# Reading a minibinder interface on an SRPBCC family protein

A tryptophan in a loop near the target's C terminus was the landmark of this site, lying against the first helix of an 82-residue minibinder. The target was an SRPBCC family protein from Gammaproteobacteria. All structures and binding effects here were computed, and it would take experiments to confirm them.

Target sequence: MYVESKVELNLPKSKILDLIREPGNLNKYHPFCKRNEAIKWPGNGSVDHLEYHNGMKFNREFYNWTDNGYDLRIGGKRNMAIVNWVVEGDESRSSLRVRINPNIKNYILIENRLIQRLFWFLYIKPMLQSYINHVIKGFNHFMKTETNVSPNQFGTHRWFS

Starting binder: LSLKERLTRIVTAFFKDRVRFHILMARDGLGDGGDDDSDDIDDDKILAAVSGKTKYSPHSQHDINDAAASYAAALAAVARLN

The two are predicted to dock like this:
Amino acid sequence: MYVESKVELNLPKSKILDLIREPGNLNKYHPFCKRNEAIKWPGNGSVDHLEYHNGMKFNREFYNWTDNGYDLRIGGKRNMAIVNWVVEGDESRSSLRVRINPNIKNYILIENRLIQRLFWFLYIKPMLQSYINHVIKGFNHFMKTETNVSPNQFGTHRWFS
Amino acid sequence: LSLKERLTRIVTAFFKDRVRFHILMARDGLGDGGDDDSDDIDDDKILAAVSGKTKYSPHSQHDINDAAASYAAALAAVARLN
């Protein structure tokens, strides 16, 4: 069970990598981010702090930090999600794909697979898909304009705004 | 099982876990979490969460209250079935 969103750019792969490897990069393009601050940076074992506009706060723990992006865990003791950032391209064209794999079983008691699928498709998936689409819109905006994304620029989100 | 009993079980499982999801998400979003890390969210803990005994962020409290209201409304609707 996952959601993902992708942006394609007429920019070098290195431009995407340079941005996502900056400490505090979410401040530039993440529409729901109130504050993003590196605690330990860069490379494997990096940690940063993310505060949403709604006041929720999480640490992100980074691993698989390569020339093609990185992975991270978010959500403290319950490990709310694993997030994959995959960068592809060359000197002319590039793409960023972000995938969220939520650890839903840590948050619900439902063991029936049919009811779990209903909870996913009717409630969780639409919310997370909306979230990641807005983040990718923000990333696209910053990469094309070099202008920071404003709070909720592409609309609010019930869970994160 | 009767139709009413089946609908009650589905409503209880789905809408109660929606409340549980928001309570646990709100707890994880406090940053430090404290010592209260129980995953057992029963009706008493739902009542405590909506009554303001635990301080969540205003948006988290809104999501908890909305989920709890939906749970109560769904149970009331099922109770009216013959």
């Amino acid at each position: 069970m996952y959601v993902e969103s992708k942006v394609e750019l007429n920019l070098p792969k290195s431009k995407i990598l340079d941005l996502i490897r900056e400490p505090g990069n979410l401040n530039k393009y993440h529409p729901f981010c109130k504050r993003n601050e590196a605690i330990k940076w860069p490379g494997n074992g990096s940690v940063d702090h993310l505060e949403y506009h709604n006041g929720m706060k999480f640490n992100r723990e980074f691993y698989n930090w390569t020339d093609n992006g990185y992975d991270l865990r978010i959500g403290g003791k319950r490990n709310m999600a694993i997030v994959n950032w995959v960068v592809e391209g060359d000197e002319s064209r590039s793409s960023l794909r972000v995938r969220i794999n939520p650890n839903i079983k840590n948050y619900i008691l439902i063991e029936n697979r049919l009811i779990q699928r209903l909870f996913w498709f009717l409630y969780i998936k639409p919310m997370l898909q909306s979230y990641i689409n807005h983040v990718i819109k923000g990333f696209n905006h910053f990469m094309k304009t070099e202008t920071n994304v404003s709070p909720n620029q592409f609309g609010t989100h019930r869970w994160f705004s | 099982l009767s139709l009413k009993e089946r609908l009650t079980r589905i409503v209880t499982a789905f809408f109660k876990d929606r409340v549980r999801f928001h309570i646990l998400m709100a707890r994880d979003g406090l940053g430090d979490g404290g010592d209260d890390d129980s995953d057992d969210i029963d009706d008493d803990k739902i009542l405590a969460a909506v009554s303001g005994k635990t301080k969540y962020s205003p948006h988290s409290q809104h999501d908890i209250n909305d989920a709890a209201a939906s749970y109560a409304a769904a149970l009331a609707a099922v109770a009216r079935l013959n």

Each step was compared with the reference, meaning the best design up to that point.

## Along the first helix

Step 1 made the mutation G29F, and the predicted hold on the target became far tighter. The binder's Gly29, near the end of helix 1, had offered only a backbone hydrogen bond to the target's Lys57. Phe29 kept that bond and settled against the target's Met56, Phe58, Gly75 and Met80. Covering this largely nonpolar patch probably outweighed the hydrogen bonds lost elsewhere on the helix. G29F was carried forward.

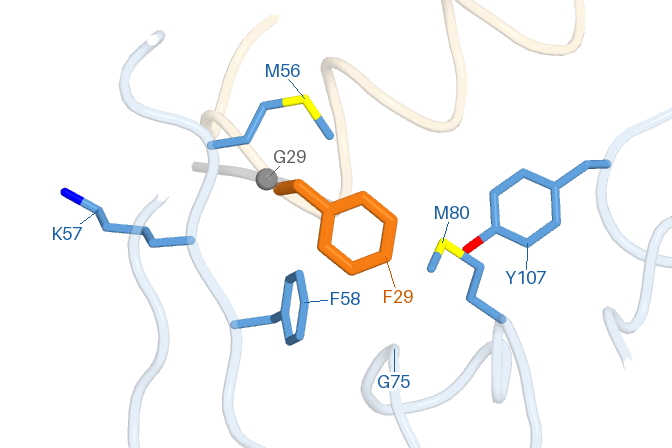
G29F, with the old residue in gray, the new side chain in orange and target residues including Met56, Phe58 and Met80 in blue. Throughout, dashed lines are the polar contacts of just the one model drawn; the discussion ignores those that don't recur across predictions.

In step 2, the binder with F14A was predicted to underperform the reference. Its Phe14, earlier in helix 1, had rested on Leu118, Phe119 and Leu122 of a target helix, whereas alanine only grazed the target's Ile115. A methyl group was presumably too short to cover that surface, so Phe14 stayed.

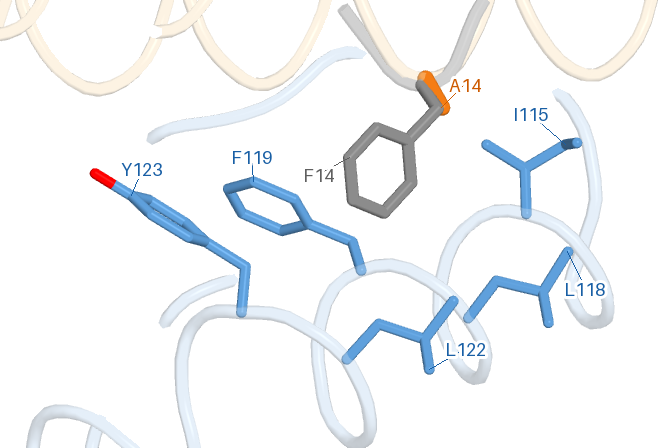
F14A beside target residues Ile115, Leu118, Phe119 and Leu122.

Step 3, D17T, was computed to enhance affinity. The binder's Asp17 had lain against the target's Ile108 and Phe119 while hydrogen bonding to the backbone of its Leu109. Threonine kept the packing and gave up the bond. A small, neutral side chain probably cost less to bury among hydrophobic neighbours than a carboxylate. D17T joined the reference.

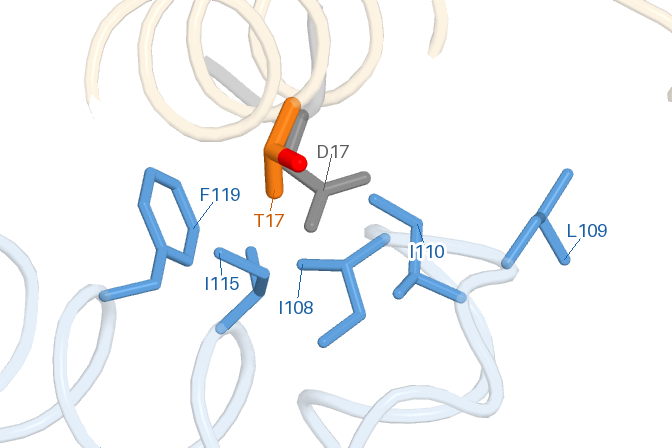
D17T beside target residues Ile108, Leu109 and Phe119.

Step 4 changed the same position with T17I, and the modelled hold loosened. Isoleucine retained threonine's partners and also reached the target's Ile110 and Ile115, so the contacts alone did not explain the result. The extra bulk may have fitted awkwardly. Thr17 remained.

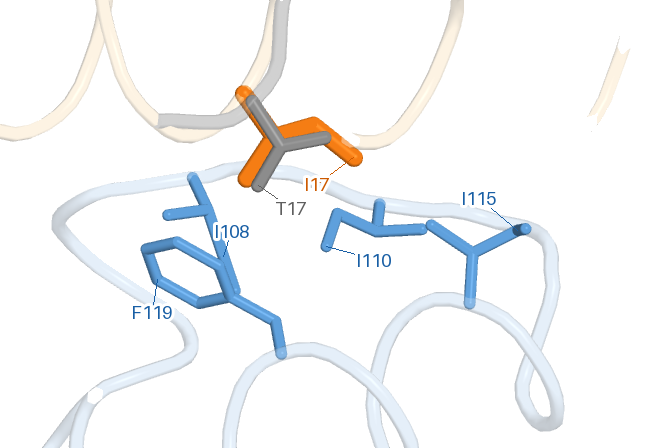
T17I among target residues Ile108, Ile110, Ile115 and Phe119.

## The acidic loop and the third helix

In step 5, the binder with D39Y roughly matched the reference in predicted binding. Asp39, in a binder loop, had formed a salt bridge with the target's Arg78, and tyrosine leaned against that arginine instead. One interaction apparently made up for the other, and the reference kept Asp39.

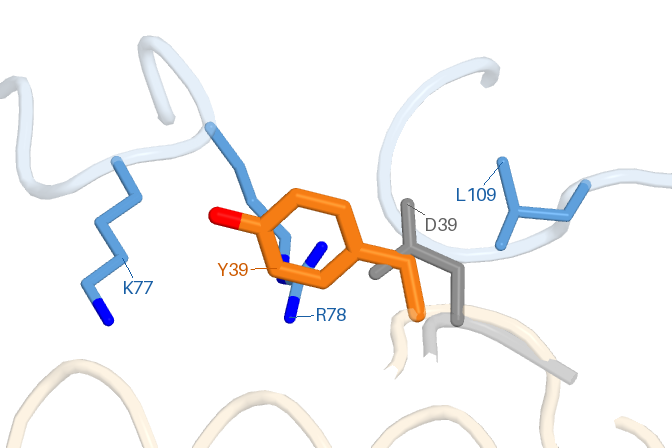
D39Y near target residues Lys77, Arg78 and Leu109.

Step 6, Y71L, came out as affinity-lowering in the prediction. Neither residue at this position in binder helix 3 made steady contact with the target, so the interface offered no explanation. Tyr71, which may have supported the binder's own fold, was retained.

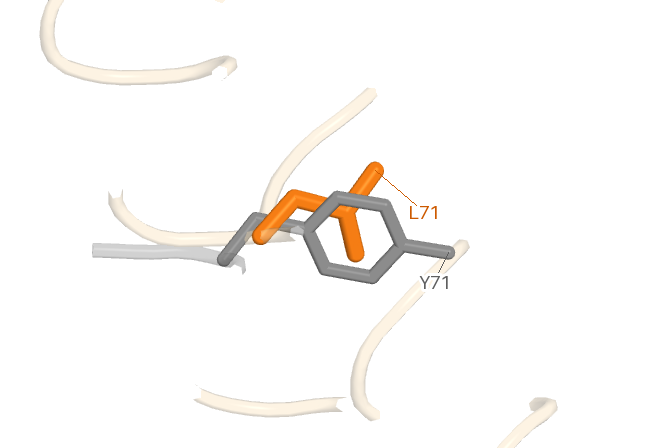
Y71L, with no target residue close enough to be drawn.

## The central face of the first helix

Step 7 introduced F14W, and the predicted grip became far looser. Tryptophan touched the target's Leu118, Phe119 and Leu122, as phenylalanine had, and added its Tyr123. Nothing in those contacts accounted for so large a drop, although the bigger ring may have strained the fit. With alanine also worse, the site seemed selective for size, and Phe14 stayed.

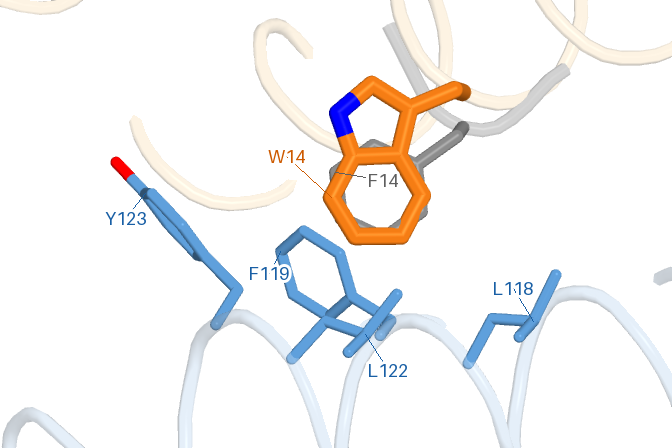
F14W beside target residues Leu118, Phe119, Leu122 and Tyr123.

In step 8, the binder with R18D was predicted to fall far short of the reference. Its Arg18 had stretched across the target's Phe119 and Tyr123. Aspartate reached only Phe119, and the binder's His22 also lost its packing against the target's Trp159, the landmark tryptophan. A short, negative side chain was probably a poor partner for these aromatic rings. The mutation was dropped.

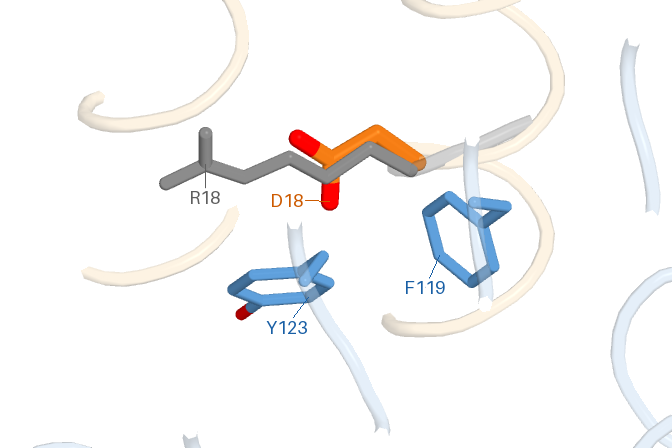
R18D beside target residues Phe119 and Tyr123.

Step 9, M25F, was modelled as lowering affinity. The binder's Met25 had contacted the target's Met80 and Tyr107. Phenylalanine kept Met80 but traded Tyr107 for the target's Met56, while the binder's Leu30 lost touch with the target's Gly55. A flexible chain seemed to suit this space better than a rigid ring, and Met25 remained.

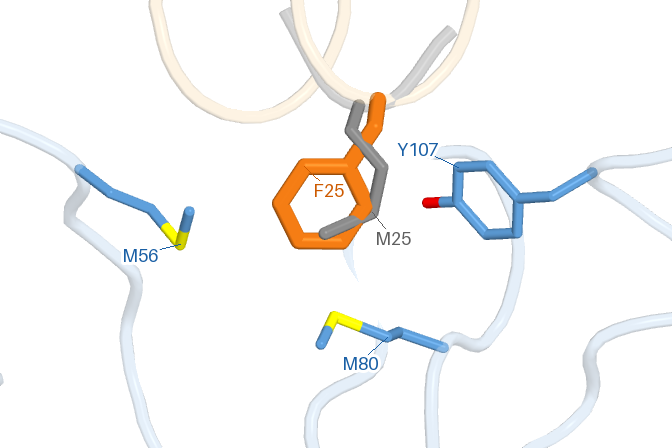
M25F among target residues Met56, Met80 and Tyr107.

Step 10 made R18Q, leaving the expected hold about as tight as before. Like arginine, glutamine lay against the target's Phe119 and Tyr123. Set beside the aspartate result, this suggested that a positive charge was dispensable when a neutral, polar chain could reach both rings. The reference kept Arg18.

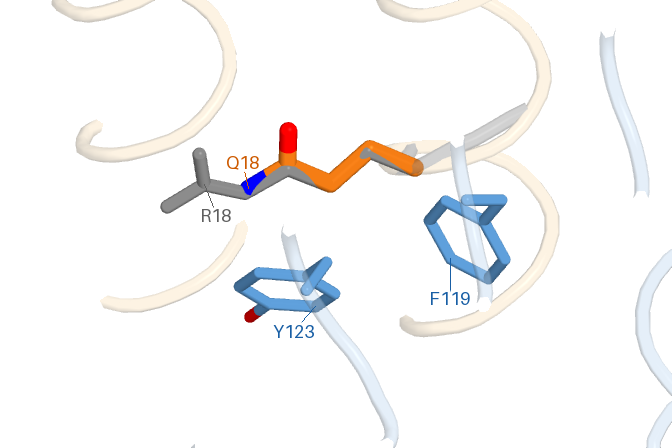
R18Q beside target residues Phe119 and Tyr123.

## Contacts from the first and third helices

In step 11, the binder with L30F and H62R was predicted to outbind the reference. At the end of binder helix 1, Leu30 had covered the target's Gly55 and Met56, and Phe30 extended that coverage to its Asn54. In binder helix 3, His62 had only brushed the target's Arg158. Arg62 lay along it and hydrogen bonded to its backbone, despite bringing like charges together.

The binder's Phe29 also gained contact with the target's Ile74, and the binder's His59 bonded to the backbone of the target's Ser161. Broader packing and new hydrogen bonds could both have helped, but neither mutation was tested alone. Both were carried forward.

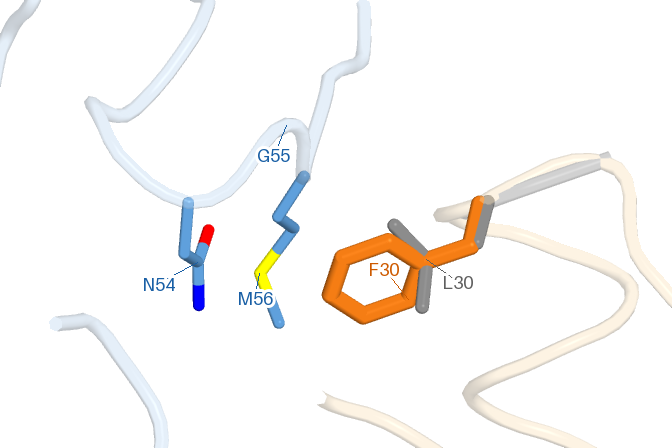
L30F beside target residues Asn54, Gly55 and Met56.

Step 12, T17Y, was computed to reduce affinity. Tyrosine kept threonine's contact with the target's Phe119 but left its Ile108 for Ile110 and Ile115. The binder's Ala13 and His22 lost their packing against the target's Ile115 and Tyr123, respectively, although some contacts formed elsewhere. As with isoleucine, a larger side chain seemed unwelcome, and Thr17 stayed.

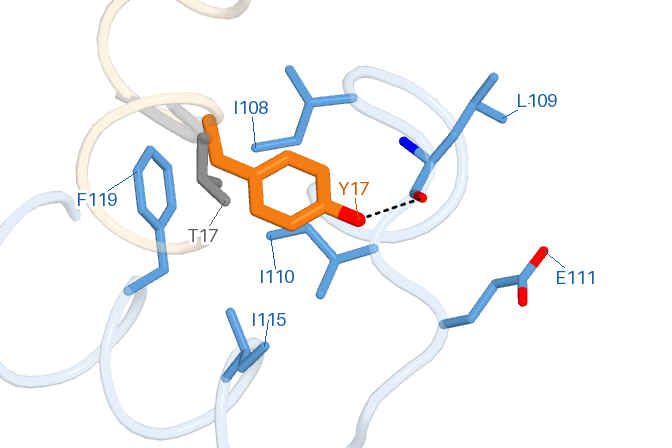
T17Y among target residues including Ile108, Ile110, Ile115 and Phe119.

Step 13 paired R18M with R62Q, and the predicted hold weakened. The binder's Met18 still met the target's Phe119 and Tyr123, but its Gln62 had no lasting target contact, giving up arginine's packing and hydrogen bond at the target's Arg158. That loss was a plausible cause, though a cost from methionine could not be excluded. Neither mutation was kept.

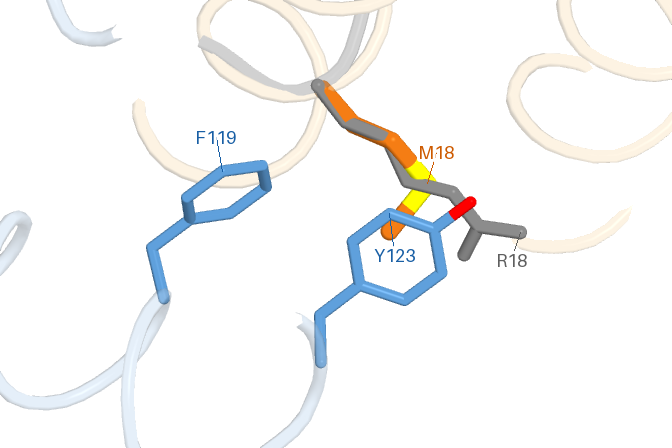
R18M beside target residues Phe119 and Tyr123.

## Around the target's Arg78 and Tyr107

In step 14, the binder with R18A and L24R was expected to bind less well than the reference. Its Ala18 lost the target's Tyr123 and scarcely reached Phe119. Further along helix 1, Leu24 had rested on the target's Tyr107. Arg24 kept that contact and added hydrogen bonding, but placed its positive charge beside the target's Arg78. Lost packing, repulsion or both may have been responsible, and the pair was set aside.

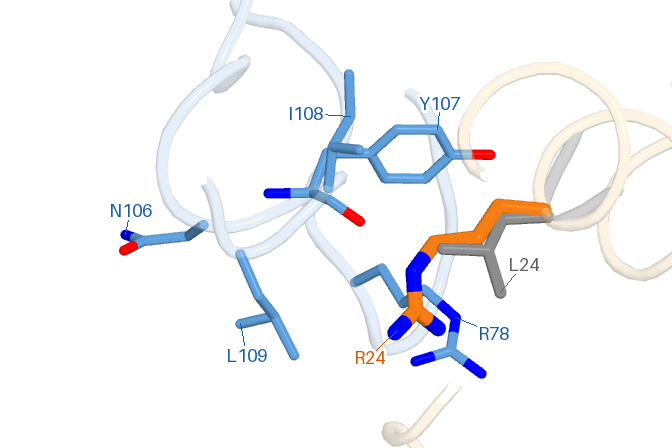
L24R near target residues including Arg78, Asn106 and Tyr107.

Step 15, D28P with D66N, was predicted to lower affinity sharply. In binder helix 1, Asp28 had made a salt bridge to the target's Arg78 and a hydrogen bond to its Tyr107, whereas proline only skimmed the target's Lys57 and Arg78. In binder helix 3, Asn66 lost aspartate's salt bridge to the target's Arg158.

The binder's Phe29 also lost some packing and its backbone bond to the target's Lys57, perhaps because proline distorted the helix. The effects of the two mutations could not be separated, and neither was retained.

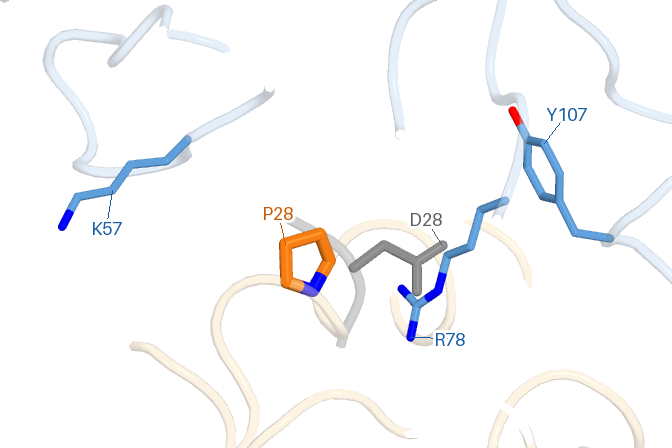
D28P beside target residues Lys57, Arg78 and Tyr107.

## The interface as a whole

The best design was the reference from step 11, carrying D17T, G29F, L30F and H62R. It was predicted to bind far better than the start, with a confidently modelled interface.

Final binder: LSLKERLTRIVTAFFKTRVRFHILMARDFFGDGGDDDSDDIDDDKILAAVSGKTKYSPHSQRDINDAAASYAAALAAVARLN

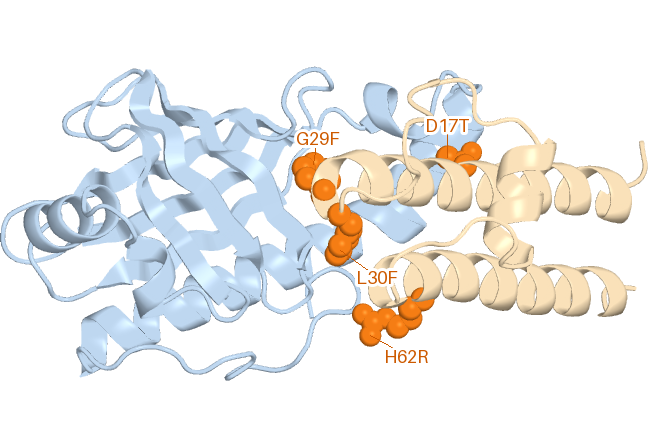
The final complex, with the target in pale blue, the binder in pale orange and side chains that differ from the start as orange spheres.

The predictions favored an interface carried by binder helix 1, with side chains sized to each patch. Phe29 covered the target's strand surface around Met56 and Phe58, while Phe14 suited the target helix around Phe119. Between them, the binder did best with a small, neutral threonine at 17, a long polar arginine or glutamine at 18, and a flexible methionine at 25. Its Phe21 and His22 lay against the target's Trp159 but were never varied.

Phe30 and Arg62 were favored as a pair on the binder, as was keeping Asp28 and Asp66 opposite the target's arginines, while position 39 accepted aspartate or tyrosine. The predictions argued against alanine or tryptophan at 14, extra bulk at 17, aspartate at 18, phenylalanine at 25 and leucine at 71. Arginine at 24 and proline at 28 also looked risky, though each was tested only alongside another mutation.